# A helical minibinder against Sulfitobacter plastocyanin

Target, plastocyanin from Sulfitobacter: MLSKFFLRAATTAAALTCIAGSASAETYRIIMLDYTFFPEISFVQPGDVVIFDNASGQSRDIKADDESWEVRDIGAGTEKSLTIVEGMPNKFISVVPSAGDPAADENGNIQVVGTLNFSVQN

Starting binder, 63 residues: SQLEEFERYMEKEMKQFFKFIKKKAKKAKSKKERKKLKAMMKEVMKNMPKQQKRFLQQAQQQQ

The two are predicted to dock like this:
């Protein structure tokens, strides 16, 4: 009887160790490399600001996997930001023309994928 | 564990980034390019603790 209570209390306390107050919004960068994002996975919450820093040699676009948002015309060596809001999908992509590359798709493009992670459950 | 997987992921990402920076530094032909690479490295180093903080917050919300 008491051991079940202690076990349940310990489990509940660990499970209900809630966020110890409001997390403040953060600003951080995702660096756009030629064929990858760095980091590939960004841990975010609504209110954060992500800066897409285009370190590739070409102008780039980024869009949500479901196309619900986009950031267009990020010039080479420039940056643009995205404010994170609730409901954004986990995946975003940048389509890079790379005709002749064995990794390119039927249209001669490589899709560079990044992830916004709102939960560690994945 | 989730923390070990996160640390392995961050180590992998940092190795890829340093490889990229080294390659770009060898090709840099101007002071402006080198200054930009140094600034980028500084921003990456600032980003790491922010990402760890978010990961830990999300892990605490789960289970």
């Amino acid at each position: 009887m008491l051991s079940k209570f202690f076990l349940r209390a310990a489990t509940t306390a660990a499970a209900l160790t809630c966020i110890a107050g409001s997390a403040s919004a953060e600003t951080y960068r995702i660096i756009m490399l030629d064929y990858t994002f760095f980091p590939e996975i960004s841990f975010v919450q609504p209110g954060d600001v992500v800066i897409f820093d285009n370190a590739s040699g070409q102008s780039r676009d980024i869009k949500a996997d479901d196309e619900s948002w986009e950031v267009r015309d990020i010039g080479a060596g420039t940056e643009k930001s995205l404010t994170i809001v609730e409901g954004m999908p986990n995946k975003f992509i940048s389509v890079v023309p790379s005709a002749g590359d064995p990794a390119a798709d039927e249209n001669g493009n490589i899709q560079v994928v990044g992830t916004l992670n709102f939960s560690v459950q994945n | 564990s989730q923390l070990e997987e996160f640390e392995r992921y961050m180590e992998k990402e940092m190795k890829q980034f340093f490889k990229f920076i080294k390659k770009k530094a060898k090709k840099a032909k101007s002071k402006k390019e080198r200054k930009k690479l140094k600034a980028m490295m500084k921003e990456v180093m600032k980003n790491m603790p922010k990402q760890q903080k978010r990961f830990l917050q999300q892990a605490q919300q789960q289970q």

The site spans several target strands and their adjoining loops. It offers nonpolar side chains (I31, L33, F38, F43, V120), charged ones (R29, E40, D48) and exposed backbone. The binder lays two helices across it.

All structures and outcomes here are computed, not measured. Each variant is compared with its parent, the best design so far, and its substitutions are discarded unless it replaces that parent.

## K12R + V44G

In the starting binder, K12 has no lasting target contact, while V44 rests on target F38. Predicted binding is unchanged. R12 stays free and G44 only grazes target I31 and F38, so the valine appears dispensable.

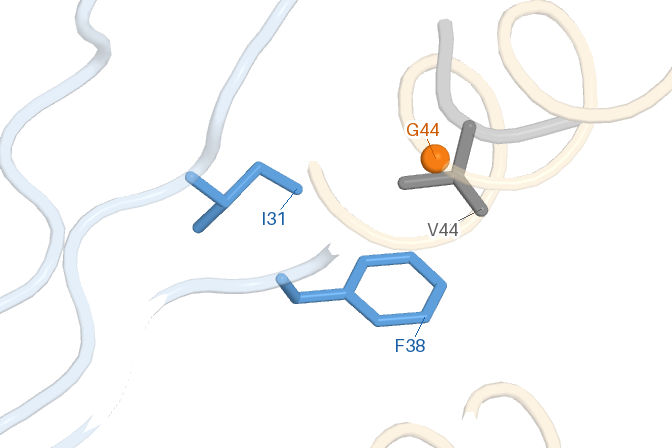
V44G beside target I31 and F38, with the old side chain gray, the new orange and target residues blue. Throughout, dashed lines are the polar contacts of just the one model drawn; a bond that most other predictions lack is treated as absent in the text.

## N47V + Q63Y

Binder N47 lies against target Y28 and hydrogen-bonds to the R29 backbone; Q63 is free. The variant scores below the parent and yields no reliable pose. Valine cannot form that side-chain hydrogen bond, a plausible cost, though Y63 may contribute.

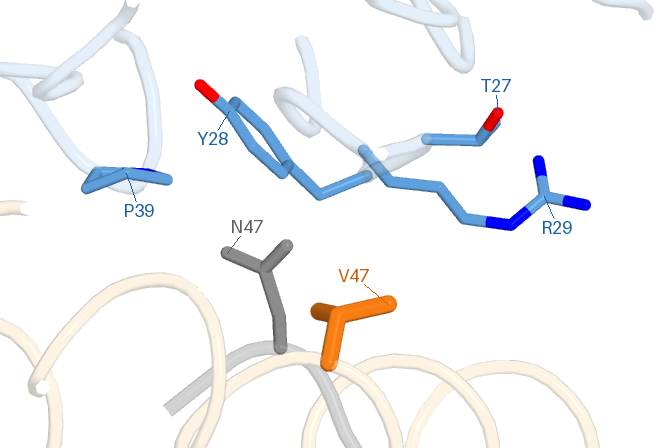
N47V laid onto the earlier pose, near target T27, Y28, R29 and P39.

## F20W + P49G

Binder F20 touches target L33, while P49, within the second helix, has no steady partner. Computed binding goes up, and this becomes the parent. W20 reaches target A55 as well as L33. The larger ring may cover more surface, or removing proline may relax the helix; the two effects cannot be separated.

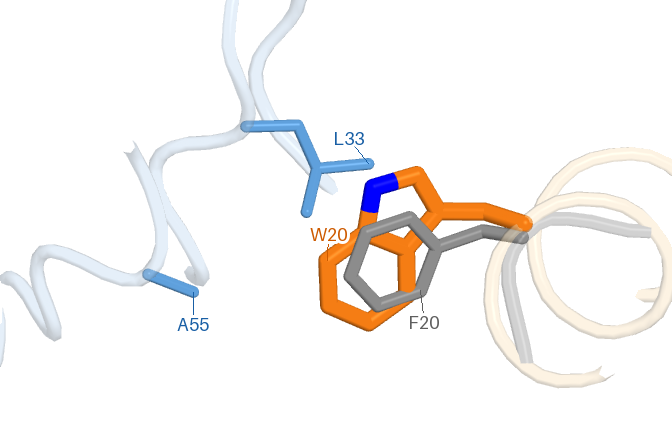
F20W by target L33 and A55, with the old binder laid onto the new pose.

## F55Y + A59S

Binder F55 sits on target F43 and V120, and A59 just brushes V120. The pair is predicted to be neutral. Y55 keeps the ring's contacts and S59 meets V120, suggesting room for hydroxyl groups here.

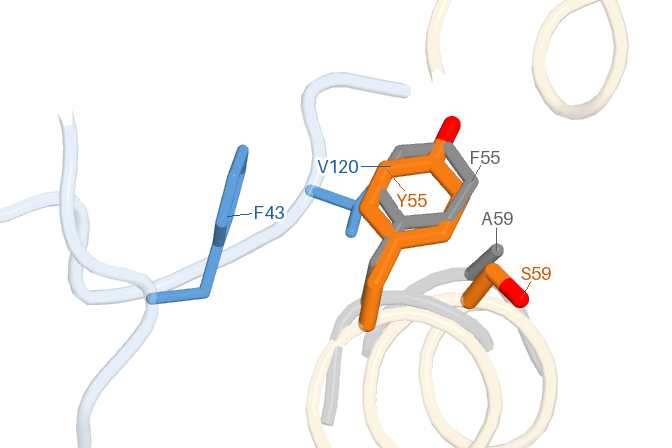
F55Y + A59S with target F43 and V120.

## M10A

M10, in the binder's first helix, makes no consistent target contact. The variant scores above the parent and replaces it. Alanine makes none either, so contacts do not explain the gain; its high helix propensity might help.

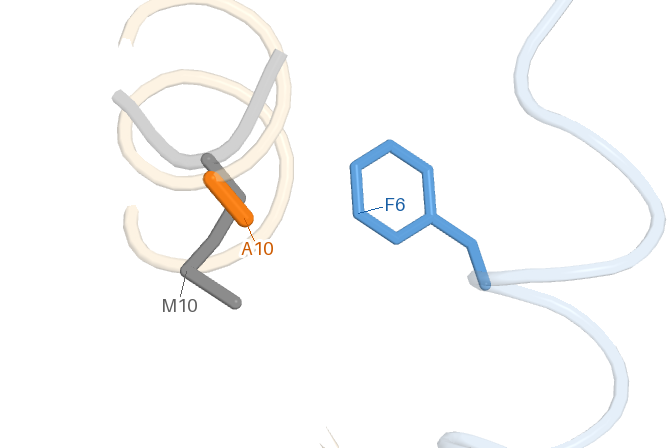
M10A near target F6.

## Q51N + F55N

Binder Q51 contacts target Y28, S42 and F43 and hydrogen-bonds to the F43 backbone; F55 leans on F43. Predicted binding is sharply reduced. Both asparagines still touch F43, and N51 bonds to the target backbone at I41 and F43. However, the pose shifts and binder Q58 loses its bonds to target V44 and N117. The shorter amide, the missing ring or both may displace the helix.

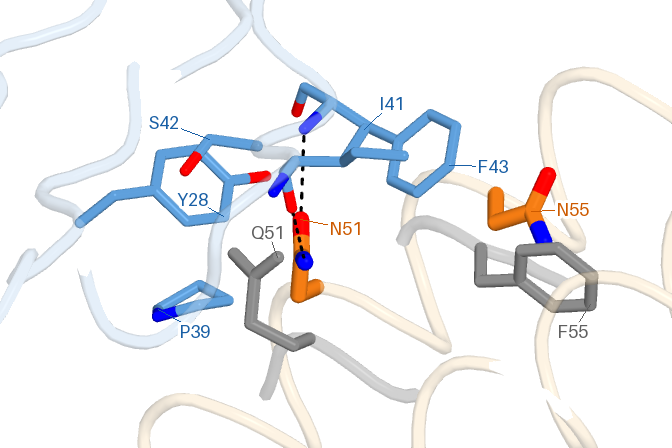
Q51N + F55N among target Y28, P39, I41, S42 and F43.

## F17L

Binder F17 packs against target F38. The substitution is predicted to be deleterious. Leucine still reaches F38, but the pose moves, suggesting that a broad aromatic ring seats the helix better than a branched aliphatic group.

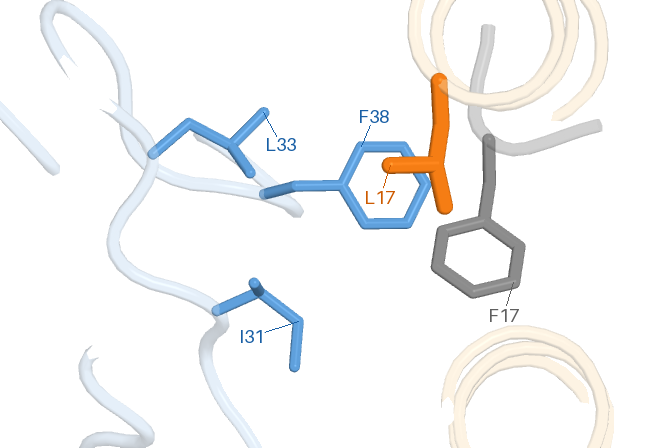
F17L beside target I31, L33 and F38.

## N47T

Binder N47 now contacts target Y28 and R29, still bonding to the R29 backbone. Computed binding goes down. Threonine scarcely reaches either residue, and the bond disappears. As with valine, a short, β-branched side chain seems a poor substitute for the amide.

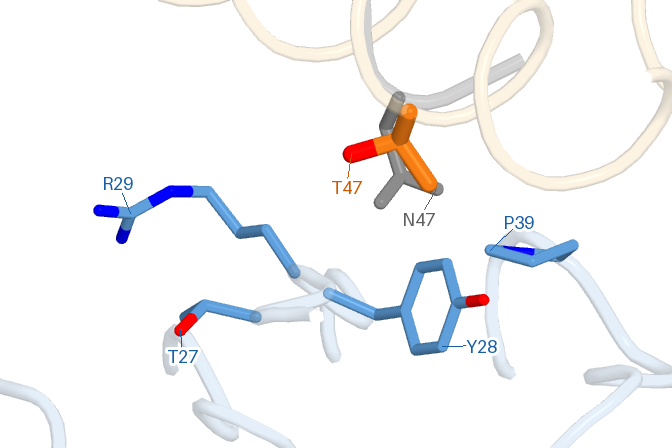
N47T near target T27, Y28, R29 and P39.

## E11M + F55Y

Binder E11 has no regular partner, and F55 rests on target F43. The variant scores level with the parent. M11 remains unengaged, while Y55 preserves the ring contact, probably the feature that matters.

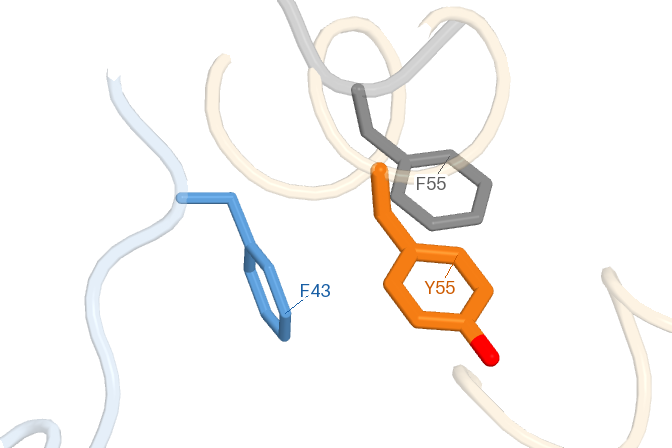
F55Y against target F43.

## R54E

Binder R54 forms a salt bridge with target D48, hydrogen-bonds to Y28, Q45 and the S24 backbone, and lies along F43, V44 and Q45. The variant scores far below the parent, with no dependable pose. Glutamate is shorter, cannot donate those hydrogen bonds and would likely repel D48.

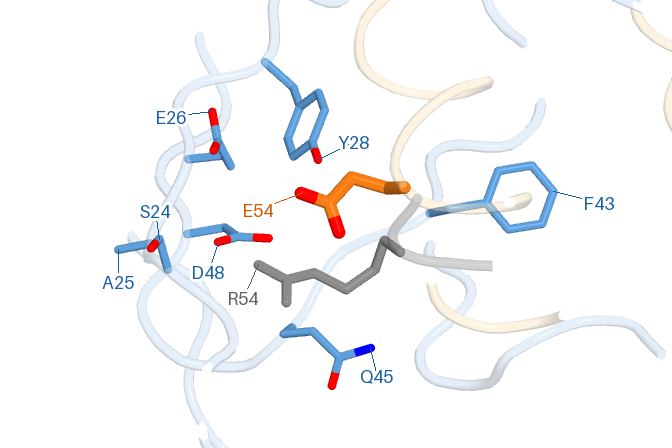
R54E among target S24, A25, E26, Y28, F43, Q45 and D48.

## Q58T

Binder Q58 hydrogen-bonds to the target backbone at V44 and N117 and touches S119. Predicted binding is reduced. T58 instead bonds to target Q45 and contacts V120, while binder Q51 loses its packing on target F43. Threonine is probably too short to bridge the original backbone sites.

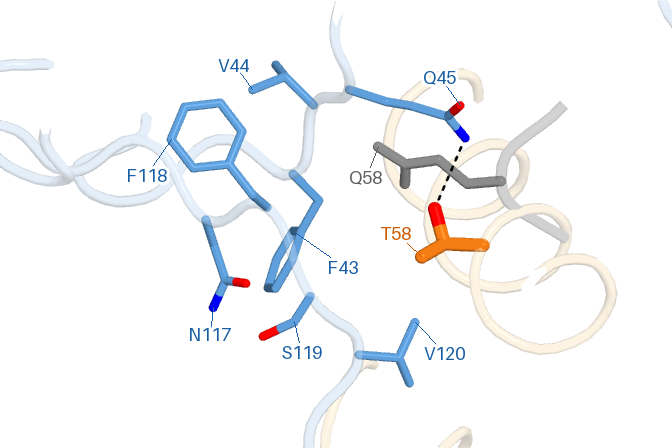
Q58T with target F43, V44, Q45 and N117 to V120.

## E43K + A59L

In this parent, binder E43 only skims target R29, and A59 has no steady contact. Predicted binding is improved, and both substitutions are kept. The pose shifts, L59 meets target V120, and K43 lies against R29 despite their like charges. Added nonpolar contact may outweigh the repulsion, though neither substitution is tested alone.

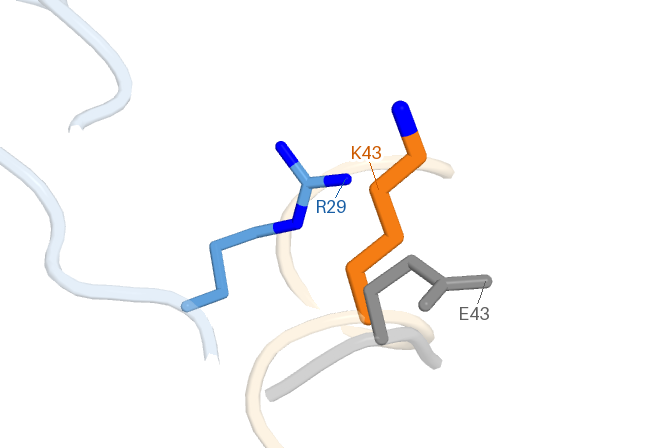
E43K beside target R29.

## Y9D + E13N

Binder Y9 packs against target I41 and bonds to its backbone; E13 touches target F38 and the like-charged E40. Computed binding goes down. D9 hardly reaches I41, and N13 retains only F38. The lost reach at either position may outweigh any relief of repulsion.

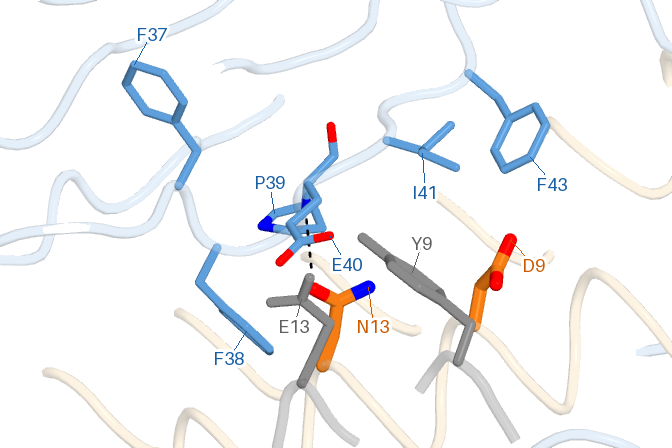
Y9D + E13N along target F37 to I41 and F43.

## M40L + V44G

Binder M40 contacts target I31, and binder V44 covers I31 and F38. The variant scores far above the parent and takes its place. L40 spans target I31 and A55, while G44 makes only glancing contact. In the shifted pose, binder F17 gains target I31 and L33, and binder E13 bonds to the target E40 backbone.

V44G was predicted to be neutral alongside K12R, which hints at a role for leucine. The parent differs, however, and the space glycine frees may also help the helices settle.

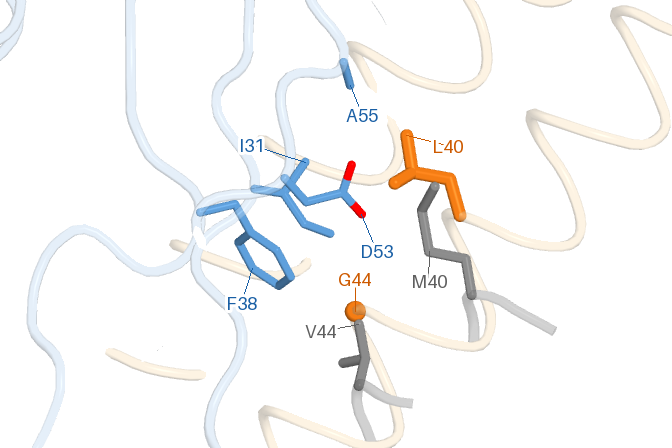
M40L + V44G with target I31, F38, D53 and A55.

## E13Q + F55Y

Binder E13 runs along target F38, P39 and E40, bonding to the E40 backbone; F55 touches target F43 and V120. Predicted binding is unchanged. Q13 keeps the bond, and Y55 keeps F43 but loses V120. Removing the like charge brings no evident gain, so reach may matter more than charge at position 13.

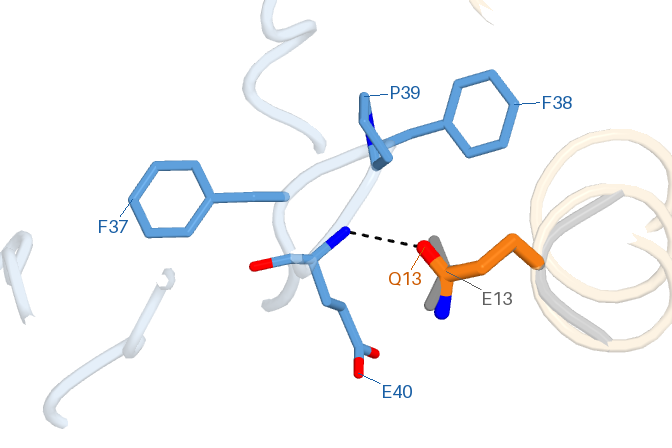
E13Q along target F37 to E40, with the old binder laid onto the new pose.

## Q16I + M45I

Binder Q16 grazes target E40, and M45 has no stable contact. These substitutions are predicted to be neutral. I16 merely brushes target T36 and I45 stays free, so the isoleucines apparently find little to cover.

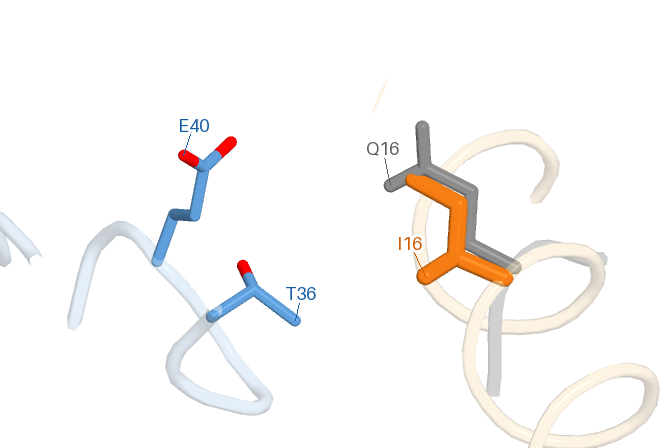
Q16I near target T36 and E40.

## E33V

E33, in the binder's second helix, does not engage the target. Computed binding holds steady. Valine is equally uninvolved, as expected away from the interface.

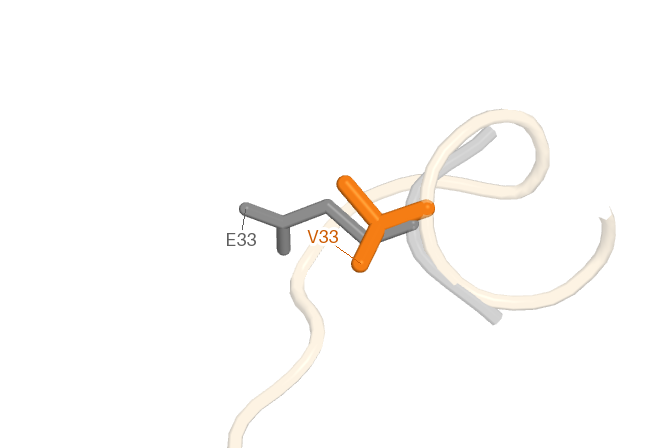
E33V, with no target residue close enough to draw.

## Q51Y + Q58K

Binder Q51 and Q58 hydrogen-bond to the target backbone at F43 and V44, respectively, and both touch F43. The pair is predicted to be strongly deleterious. Y51 adds target P39 and a bond to S42, and K58 meets V120, but both backbone bonds vanish. Binder R54 and F55 also lose their packing on target F43. The glutamines probably hold this helix in place, though their separate shares are unresolved.

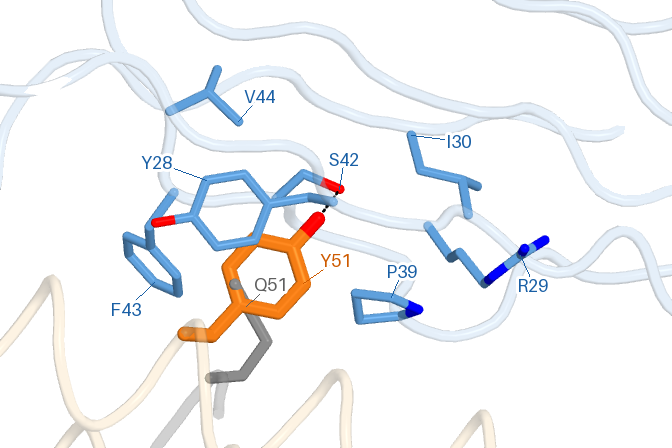
Q51Y among target Y28 to I30, P39 and S42 to V44.

## Q62Y

Binder Q62 hydrogen-bonds to target S119 and contacts V120 and Q121. The variant scores about the same as the parent. Tyrosine keeps the packing without the bond, which suggests that this bond is minor or offset by the ring.

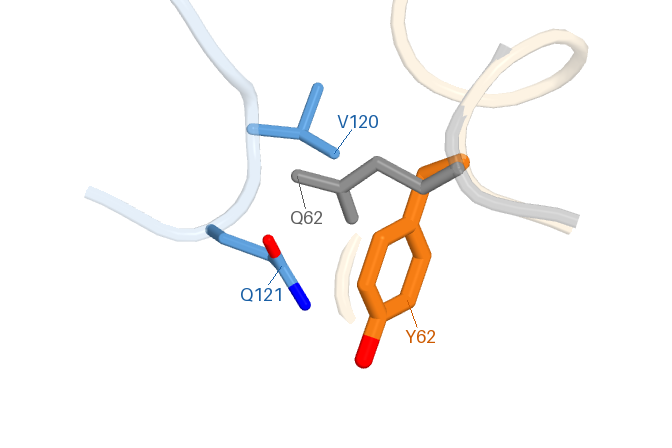
Q62Y by target V120 and Q121, with the old binder laid onto the new pose.

## The resulting design

The best design carries M10A + F20W + M40L + E43K + V44G + P49G + A59L. It scores far above the starting binder, and its interface is predicted with confidence.

Final sequence: SQLEEFERYAEKEMKQFFKWIKKKAKKAKSKKERKKLKALMKKGMKNMGKQQKRFLQQLQQQQ

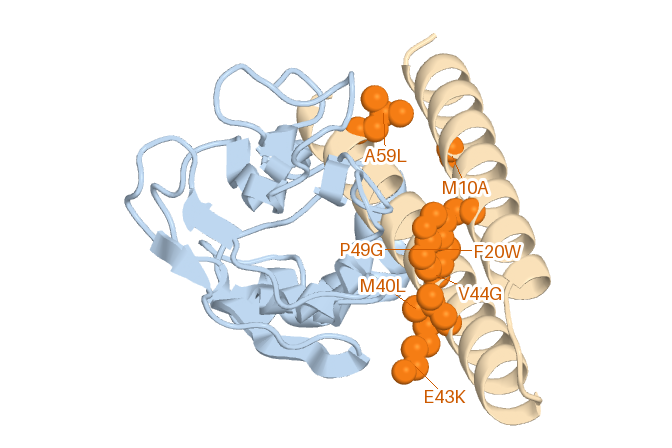
The final complex, target pale blue and binder pale orange, with side chains that differ from the start as orange spheres.

## What this target wants

The predictions favor long polar side chains along the binder's second helix. R54 pairs with target D48, while the amides of N47, Q51 and Q58 bond to the target backbone at R29, F43 and V44, respectively.

They also favor nonpolar cover for target I31, L33, F38 and A55, supplied by binder F17, W20 and L40, with glycine accommodated at binder position 44. Binder position 55 accepts phenylalanine or tyrosine against target F43, and L59 covers target V120. On the first helix, Y9 and either glutamate or glutamine at 13 reach the target backbone at I41 and E40. Alanine is preferred to methionine at binder position 10, for reasons the contacts leave open.

The predictions argue against reversing the charge at binder position 54, β-branched residues at 47 or 58, and leucine at 17. Replacing the Q51/Q58 or Q51/F55 pair, or shortening Y9 and E13 together, is also disfavored. Extra hydrophobic residues where the binder hardly meets the target bring no predicted benefit.